The target is Androgen-induced protein from Collembola.

Target sequence: MISILIHASGVACFGYALYYDLFHVHLPAHMASSAAFSAMQAFPGKWKYLTVWDIVLQLVYHSVGLANDLFGSSEVVAKRQSALQRFRDGLFASWAFPVGLFVSASFWGLYALDRALVFPKEMDAFYPAWLNQAVHTGPVTFLLLEALTVPKLRPGRTCTLTANLGFSLTYLAWITWVFSQNGVWAYPILEVLNNGQRGIFFGTCCLCIVGFYFLGEKLNQWRWGSEDSKAVSGKANGAKAKNVGKGKKKAKLT

Starting minibinder: MSESEAEERARRLRRRDEKLDVITILTLTKFASGPASKEAGENPMKLFGDSMELIEMVIEAIKAA

Computed backbone of the complex, before any changes:
Amino acid sequence: MISILIHASGVACFGYALYYDLFHVHLPAHMASSAAFSAMQAFPGKWKYLTVWDIVLQLVYHSVGLANDLFGSSEVVAKRQSALQRFRDGLFASWAFPVGLFVSASFWGLYALDRALVFPKEMDAFYPAWLNQAVHTGPVTFLLLEALTVPKLRPGRTCTLTANLGFSLTYLAWITWVFSQNGVWAYPILEVLNNGQRGIFFGTCCLCIVGFYFLGEKLNQWRWGSEDSKAVSGKANGAKAKNVGKGKKKAKLT
Amino acid sequence: MSESEAEERARRLRRRDEKLDVITILTLTKFASGPASKEAGENPMKLFGDSMELIEMVIEAIKAA
């Protein structure tokens, strides 16, 4: 029940945000000729920005979540999961949660330091405040609610971490390829760095996304990896005795 | 485990899940109304902070059960 509400709300939020951003958010003509904003219009337009990739990712994730609510499973035992549930859980662990949290945290973190870094006040003229909240506050809000209220069985770390790194490398290849085509970096900070510094910057961002991947793992272990899942288990019997051998669920109390 | 103890545990878990459902609905409702408000443009960091505060309420409800 509650998972349907979260997923349907996410589809509505990110679906409408994507539609509105692509079709109704336009740089005003007087800004389009300025050096400060001319890079925004260079090929491939809005598709340079990770926030736009994240809107699509969040829309896809919440759509898969809703499809799983309607046609899939909510199993806590791996061998009983539907393929759709396995896909949902892998997508969450590898991409939706780490990337969505990175976009939300990096935007609001930089906004708190200096708004001009991520959302100059000139953007108020054409970028609606509600859209800014939807794409920068929405991901962390929906994803943390999801992590805390919808049980997931994460696929193995090797598979999901490889996919996580694959996402980051794909995006980096994308913005690098864009630069090779038109001489424009997706972000102004990259224009003032040399190639060694760009490598450090990219490496740091990738490490942050990996960090959010592991936060998702830790949160899942804390919320779903312990005695609560045993409550619904048909394992029966020996819950009191085996806890010593599995004691990780009590580590947070000591 | 006796049937009485299992029934009590199931009842406690249902009450926890009902609390979590209420807080989740509140969070989604607040998020839906906040972006449409004037505060979204005037104090956007507060709206982000409000969302995180509601997430903290979810965490505390989980811990309290």
């Amino acid at each position: 029940m509650i998972s349907i509400l979260i997923h349907a709300s996410g589809v509505a939020c990110f679906g409408y945000a994507l539609y509105y951003d692509l079709f109704h958010v336009h740089l005003p003509a007087h800004m389009a000729s300025s050096a400060a904003f001319s890079a925004m219009q260079a090929f491939p337009g809005k598709w340079k920005y990770l926030t736009v990739w994240d809107i699509v990712l969040q829309l896809v994730y919440h759509s898969v979540g809703l499809a799983n609510d309607l046609f899939g499973s909510s199993e806590v035992v791996a061998k009983r999961q539907s393929a759709l549930q396995r896909f949902r859980d892998g997508l969450f662990a590898s991409w939706a949660f780490p990337v969505g949290l990175f976009v939300s945290a990096s935007f609001w973190g930089l906004y708190a330091l200096d708004r001009a870094l991520v959302f100059p006040k000139e953007m108020d003229a054409f970028y609606p405040a509600w859209l800014n909240q939807a794409v920068h506050t929405g991901p962390v809000t929906f994803l943390l609610l999801e992590a805390l209220t919808v049980p997931k069985l994460r696929p193995g770390r090797t598979c999901t971490l490889t996919a996580n790194l694959g996402f980051s490398l794909t995006y980096l290849a994308w913005i690098t390829w864009v630069f090779s085509q038109n001489g424009v970096w997706a972000y102004p900070i990259l224009e003032v760095l040399n190639n060694g510094q760009r490598g450090i910057f990219f490496g740091t961002c990738c490490l942050c996304i990996v960090g959010f991947y592991f936060l998702g793992e830790k949160l899942n272990q804390w919320r779903w990896g312990s005695e609560d899942s045993k409550a619904v288990s048909g394992k029966a019997n020996g819950a009191k005795a085996k806890n010593v051998g599995k004691g990780k669920k009590k580590a947070k109390l000591t | 485990m006796s049937e009485s103890e299992a029934e009590e545990r199931a009842r406690r878990l249902r009450r926890r899940d009902e609390k979590l459902d209420v807080i989740t609905i509140l969070t989604l409702t607040k998020f839906a109304s906040g972006p449409a408000s004037k505060e979204a443009g005037e104090n956007p960091m507060k709206l982000f902070g409000d969302s995180m505060e509601l997430i903290e309420m979810v965490i505390e409800a989980i811990k309290a059960a």

Every structure and every change in binding described here is a prediction, not a measurement.

## L20Q/I62R

Does L20Q/I62R in the binder weaken binding? Yes, predicted binding drops sharply, so the starting design remains the current lead. The binder's L20 only grazes target R223, but I62, on helix 3, nestles against target L148, W222 and R223. The mutant has no reliable modelled pose. Placing one arginine beside another is a plausible problem, though this pair cannot separate the two mutations.

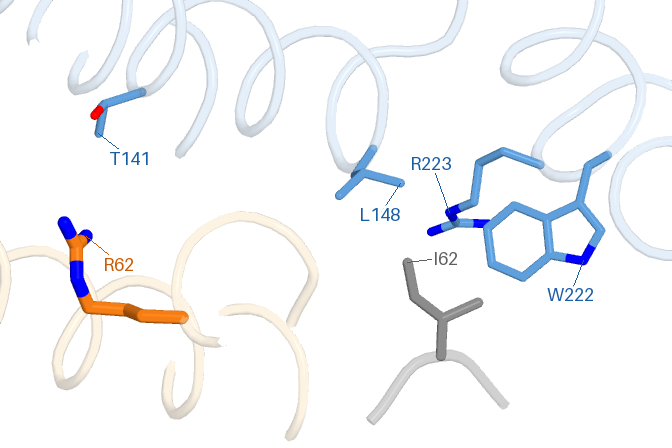
I62R beside target T141, L148, W222 and R223, with the old side chain gray, the new one orange and target residues blue. Here and below, any dashes link polar atoms that lie close in one sampled model; only those that persist from model to model count as bonds in the text.

## L13I

If you try L13I, what should you anticipate? Essentially no change in predicted binding. Neither leucine nor isoleucine makes lasting contact with the target from this spot on helix 1, so reshaping the side chain probably matters little. The current lead stays.

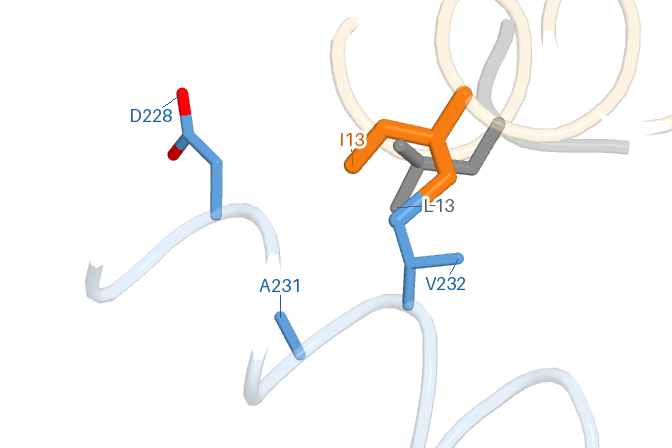
L13I with target D228, A231 and V232.

## I25Q/L47H

How would you characterise the outcome of I25Q/L47H? Computed binding is about unchanged, and the mutant is set aside. Q25 still rests on target L5 and H47 on target Q133, although the binder's S51 loses contact with target T141. Both mutated positions seem able to use a polar side chain in place of a greasy one.

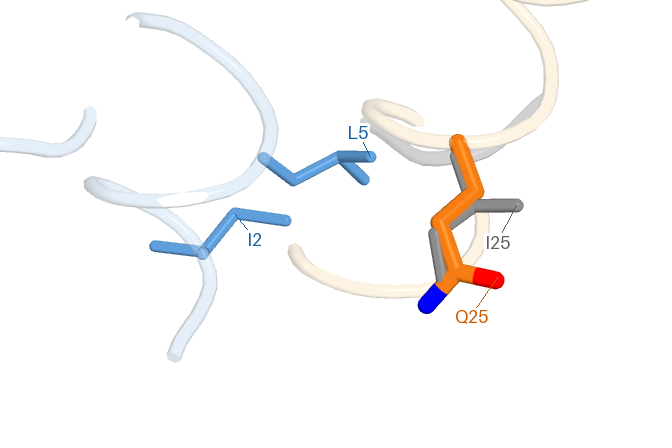
I25Q with target I2 and L5.

## K63Q

Does the K63Q mutant still hold onto the target as well as before? Yes, about as well in the model, so the current lead stands. Glutamine lies against target W222 as lysine does, and simply removing the positive charge brings no evident benefit.

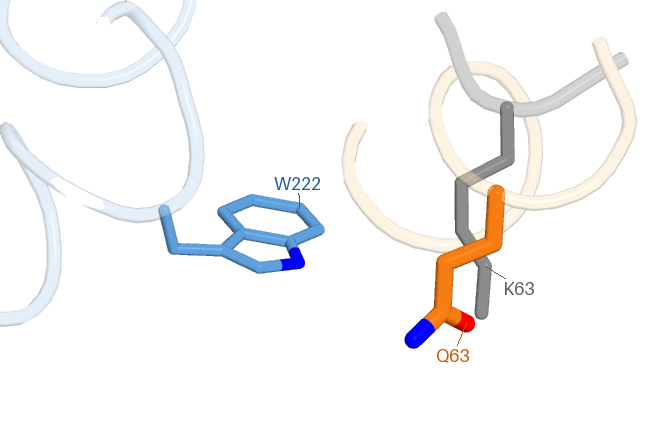
K63Q with target W222.

## F31N/I62Q

Does F31N/I62Q strengthen the binder's grip? No, predicted binding becomes far weaker. In the current lead, the F31 ring sits among target C13, Q133, T137, G138 and F142, while I62 covers the patch around target W222. The mutant cannot be placed with confidence. Polar amides probably replace these hydrophobic side chains poorly, but either mutation could dominate.

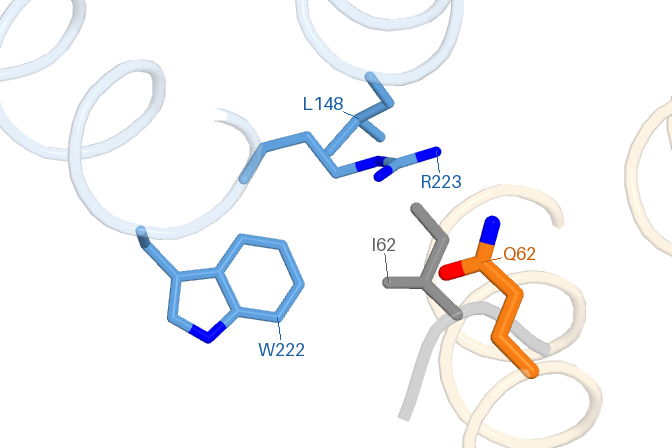
I62Q with target L148, W222 and R223.

## P44I/L47A

Does P44I/L47A weaken binding? Yes, the prediction is much worse, with no dependable pose. The binder's P44 normally fits against target W108 and Y111 and makes a backbone hydrogen bond to target Q133, which L47 also touches. Losing proline's compact ring could disturb that geometry, while alanine may be too short to stand in for leucine.

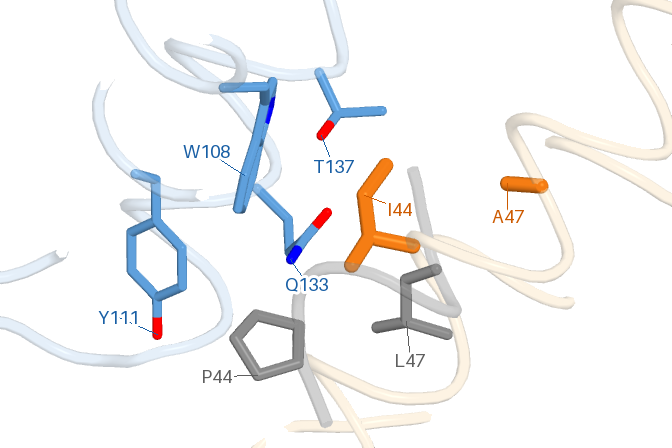
P44I/L47A with target W108, Y111, Q133 and T137.

## P44Y/I55W

What would you anticipate from P44Y/I55W? A steep decline in predicted binding. Both mutations put large aromatic rings where smaller residues already fit: P44 against target W108 and Y111, and I55 against target L144 and L145. Crowding is a reasonable guess, although there is no trustworthy pose to show where it occurs.

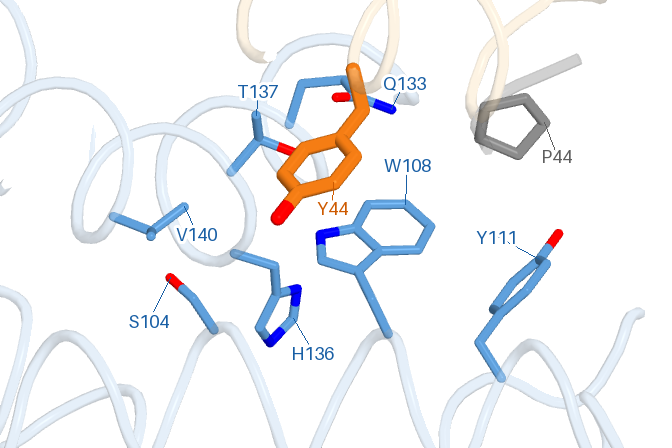
P44Y with target S104, W108, Y111, Q133, H136, T137 and V140.

## R16P/I62M

How is binding best described after R16P/I62M? It is predicted to be impaired. Proline removes a positive charge near target R223, and M62 keeps isoleucine's partners, target L148, W222 and R223. Elsewhere, however, S51 parts from target T141 and K63 from target W222. Proline may strain helix 1, or flexible methionine may fit less snugly.

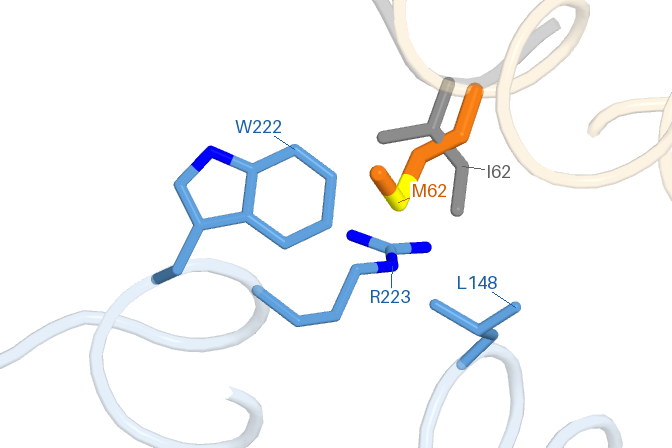
I62M with target L148, W222 and R223.

## L28R

Does the L28R mutant hold on as well as the current lead? No, its modelled hold is far weaker. L28 sits in a hydrophobic cluster of target L5, I6, F142 and L145, whereas arginine finds no stable partner. The binder shifts, pulling D21 off target I2 and T24 off target I2 and I6. The likely cause is the cost of burying a charge among oily side chains.

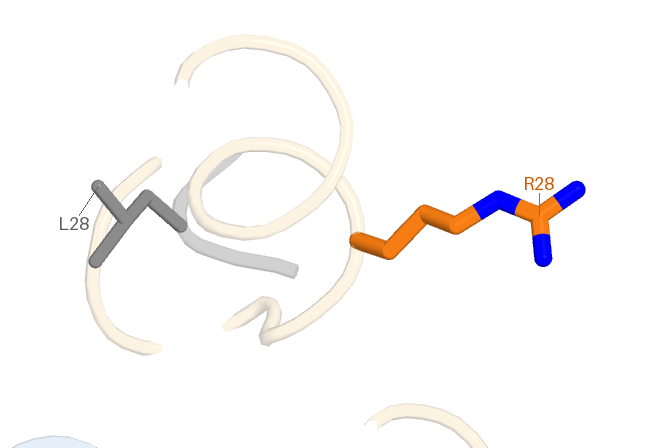
A close-up of L28R in the binder.

## L28Y/F48N

Does L28Y/F48N strengthen binding? No, computed binding is much weaker, and no convincing pose emerges. Tyrosine brings bulk and a hydroxyl to the greasy site that L28 fills. Asparagine removes the ring that F48 lays against target W108, T137 and V140. Either could spoil the hydrophobic fit.

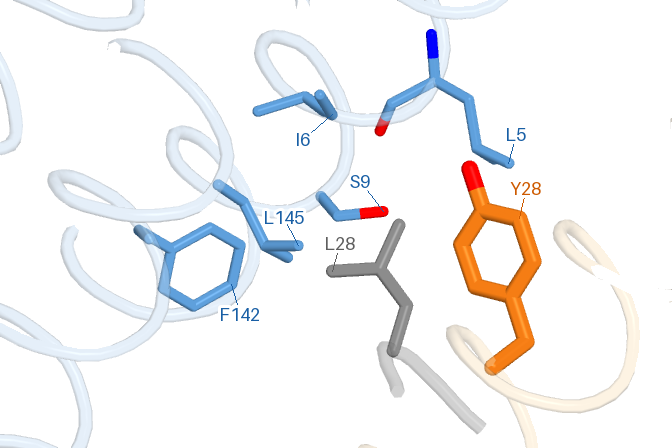
L28Y with target L5, I6, S9, F142 and L145.

## V58A/K63E

Does V58A/K63E weaken binding? No, it strengthens predicted binding, and this mutant becomes the current lead. Both direct contacts loosen: A58 only brushes target L148, and E63 only brushes target W222. Elsewhere, I59 gains target W222, F31 gains target A134, and P35 forms a backbone-to-backbone hydrogen bond with target W130.

A smaller residue at 58 may let helix 3 settle, and glutamate may suit the neighbourhood of positively charged target R223. Neither mutation can take the credit alone.

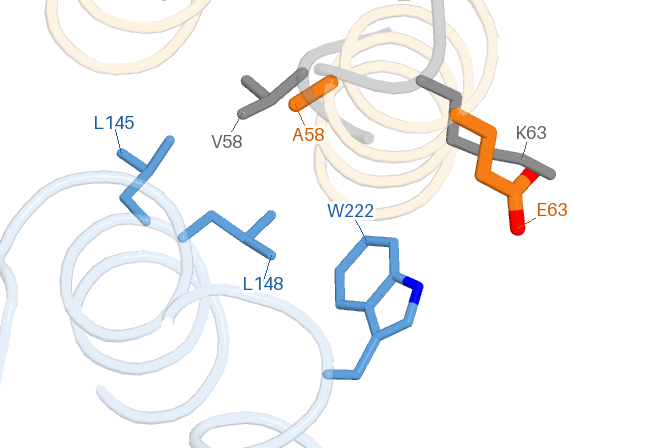
V58A/K63E with target L145, L148 and W222.

## I62R

If you add I62R alone to the new current lead, what should you expect? A large decline in predicted binding. Arginine still touches target W222 and R223 and even hydrogen bonds to the W222 backbone. But it gives up target L148 and brings its charge close to target R223, while M45 loses target A112 and F48 loses target V140. The hydrogen bond apparently cannot repay the lost packing and the repulsion.

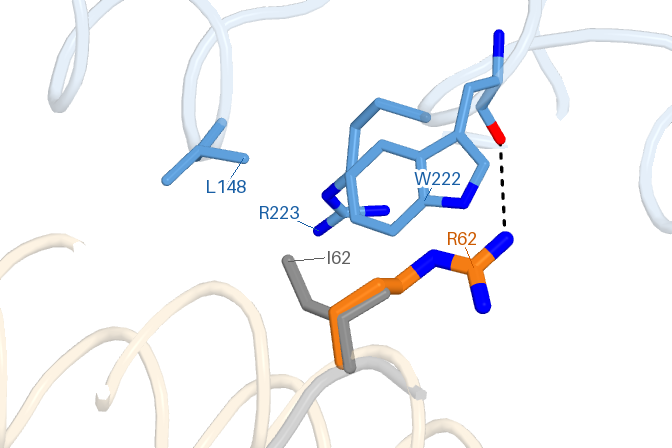
I62R with target L148, W222 and R223.

## M52L

How would you characterise M52L? Modelled binding is essentially unchanged, so methionine stays. M52 presses on target V140, while leucine just skims target V140 and L144. S51 gains a hydrogen bond to target T141, but F31 loses target A134 and P35 loses its hydrogen bond to target W130. These small shifts may cancel out.

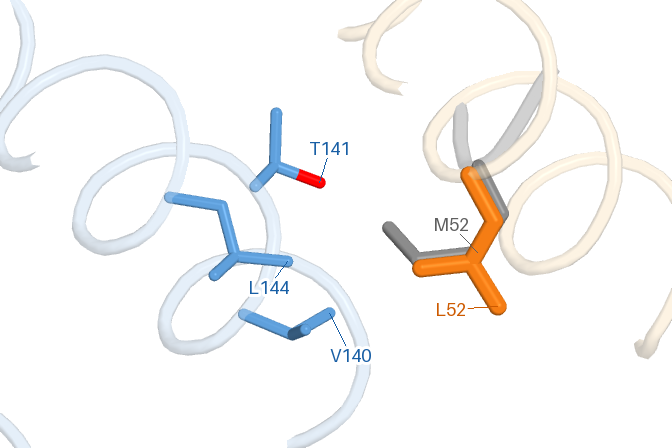
M52L with target V140, T141 and L144.

## M52Y/I55Q

Does the M52Y/I55Q mutant keep its hold on the target? No, it is predicted to hold on far less well. M52 and I55 cover target V140, L144 and L145, and neither replacement keeps a steady contact. The binder moves, taking P44 away from target Y111 and Q133, and M45 away from target W108.

New polar contacts, including a salt bridge from D17 to target R223, do not rescue it. The middle of helix 3 seems to need a well-fitting nonpolar face.

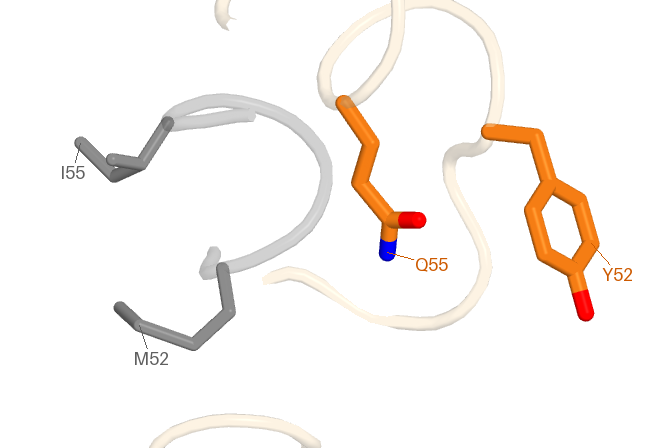
A close-up of M52Y/I55Q in the binder.

## P35L

Does P35L strengthen how the binder holds on? Yes, predicted binding improves, and P35L joins V58A/K63E in the current lead. Leucine keeps proline's packing against target W130 and Q133 and also reaches target A134, though the backbone hydrogen bond to W130 goes.

A40 now touches target A129 and makes a backbone hydrogen bond to target Q133, and S51 hydrogen bonds to target T141. Meanwhile, F31 loses target A134 and M45 loses target A112. Leucine's longer reach probably helps, as may freeing helix 1 from proline's backbone constraints.

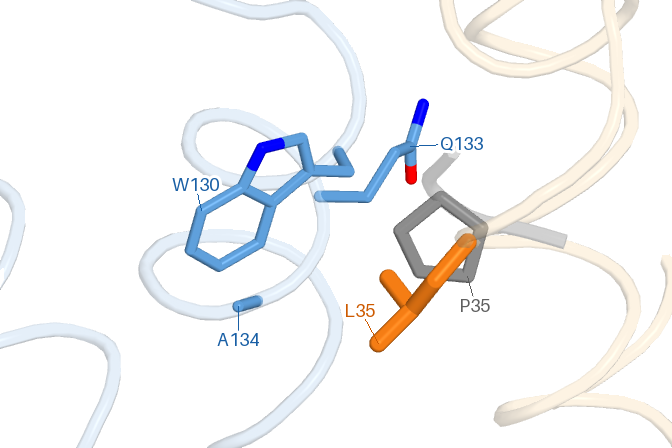
P35L with target W130, Q133 and A134.

## F48V/E63A

Does F48V/E63A weaken binding? No, predicted binding looks unaffected, and the current lead stays. Valine keeps phenylalanine's contacts with target W108 and T137 but misses target V140. Alanine makes only a glancing contact with target W222, and M45 regains target A112. In this pairing, at least, neither the ring at 48 nor the negative charge at 63 appears essential.

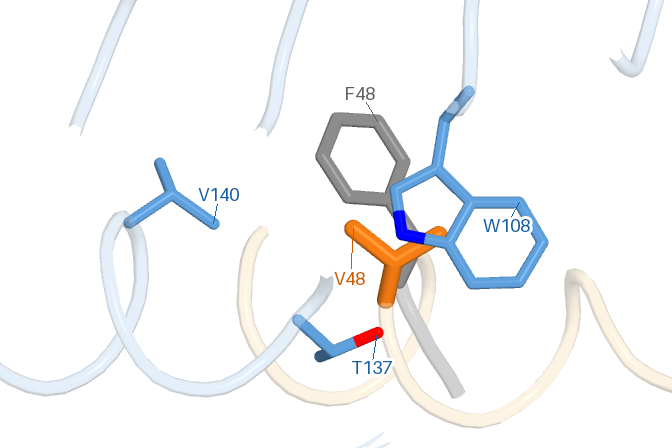
F48V with target W108, T137 and V140.

## R12M/D17E

What outcome would you anticipate for R12M/D17E? Essentially no change in computed binding, so neither mutation is kept. Position 12 has no lasting target contact either way. Where D17 hardly reaches target R223 and V232, the longer glutamate forms a salt bridge with the first and rests on the second. L13 also gains target V232, and I55 gains target T141. These added contacts leave the flat result unexplained.

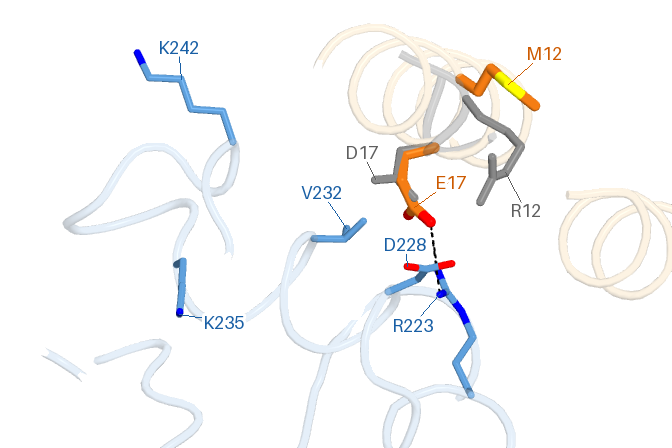
R12M/D17E with target R223, D228, V232, K235 and K242.

## What this target wants

The best design overall is P35L/V58A/K63E, with a confidently modelled interface and far better predicted binding than the start.

Its sequence: MSESEAEERARRLRRRDEKLDVITILTLTKFASGLASKEAGENPMKLFGDSMELIEMAIEAIEAA

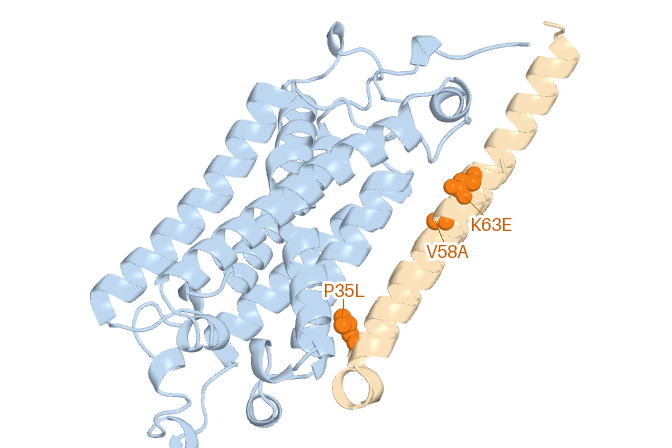
The whole final complex, with the target pale blue, the binder pale orange and the side chains changed by P35L/V58A/K63E as orange spheres.

The predictions favor a broad hydrophobic face built from the binder's helices 1 and 3. On helix 1, that means leucine at 28 for the cluster around target F142, and leucine over proline at 35, beside target W130 and A134. On helix 3, it means isoleucine at 62, against target L148 and W222. Single mutations support each of these choices.

Paired mutations suggest, less directly, keeping aromatic F31, compact P44 and nonpolar residues at 48, 52 and 55. There is some latitude, since valine can serve at 48 and leucine at 52. Alanine at 58 with glutamate at 63 is favored as a pair, while 25 and 47 tolerate polar side chains.

Above all, the predictions argue against arginine at 28 or 62, and they warn against swapping the central hydrophobic residues for polar amides or oversized rings. An added hydrogen bond or salt bridge is no guarantee of a modelled gain, so preserving the hydrophobic fit comes first.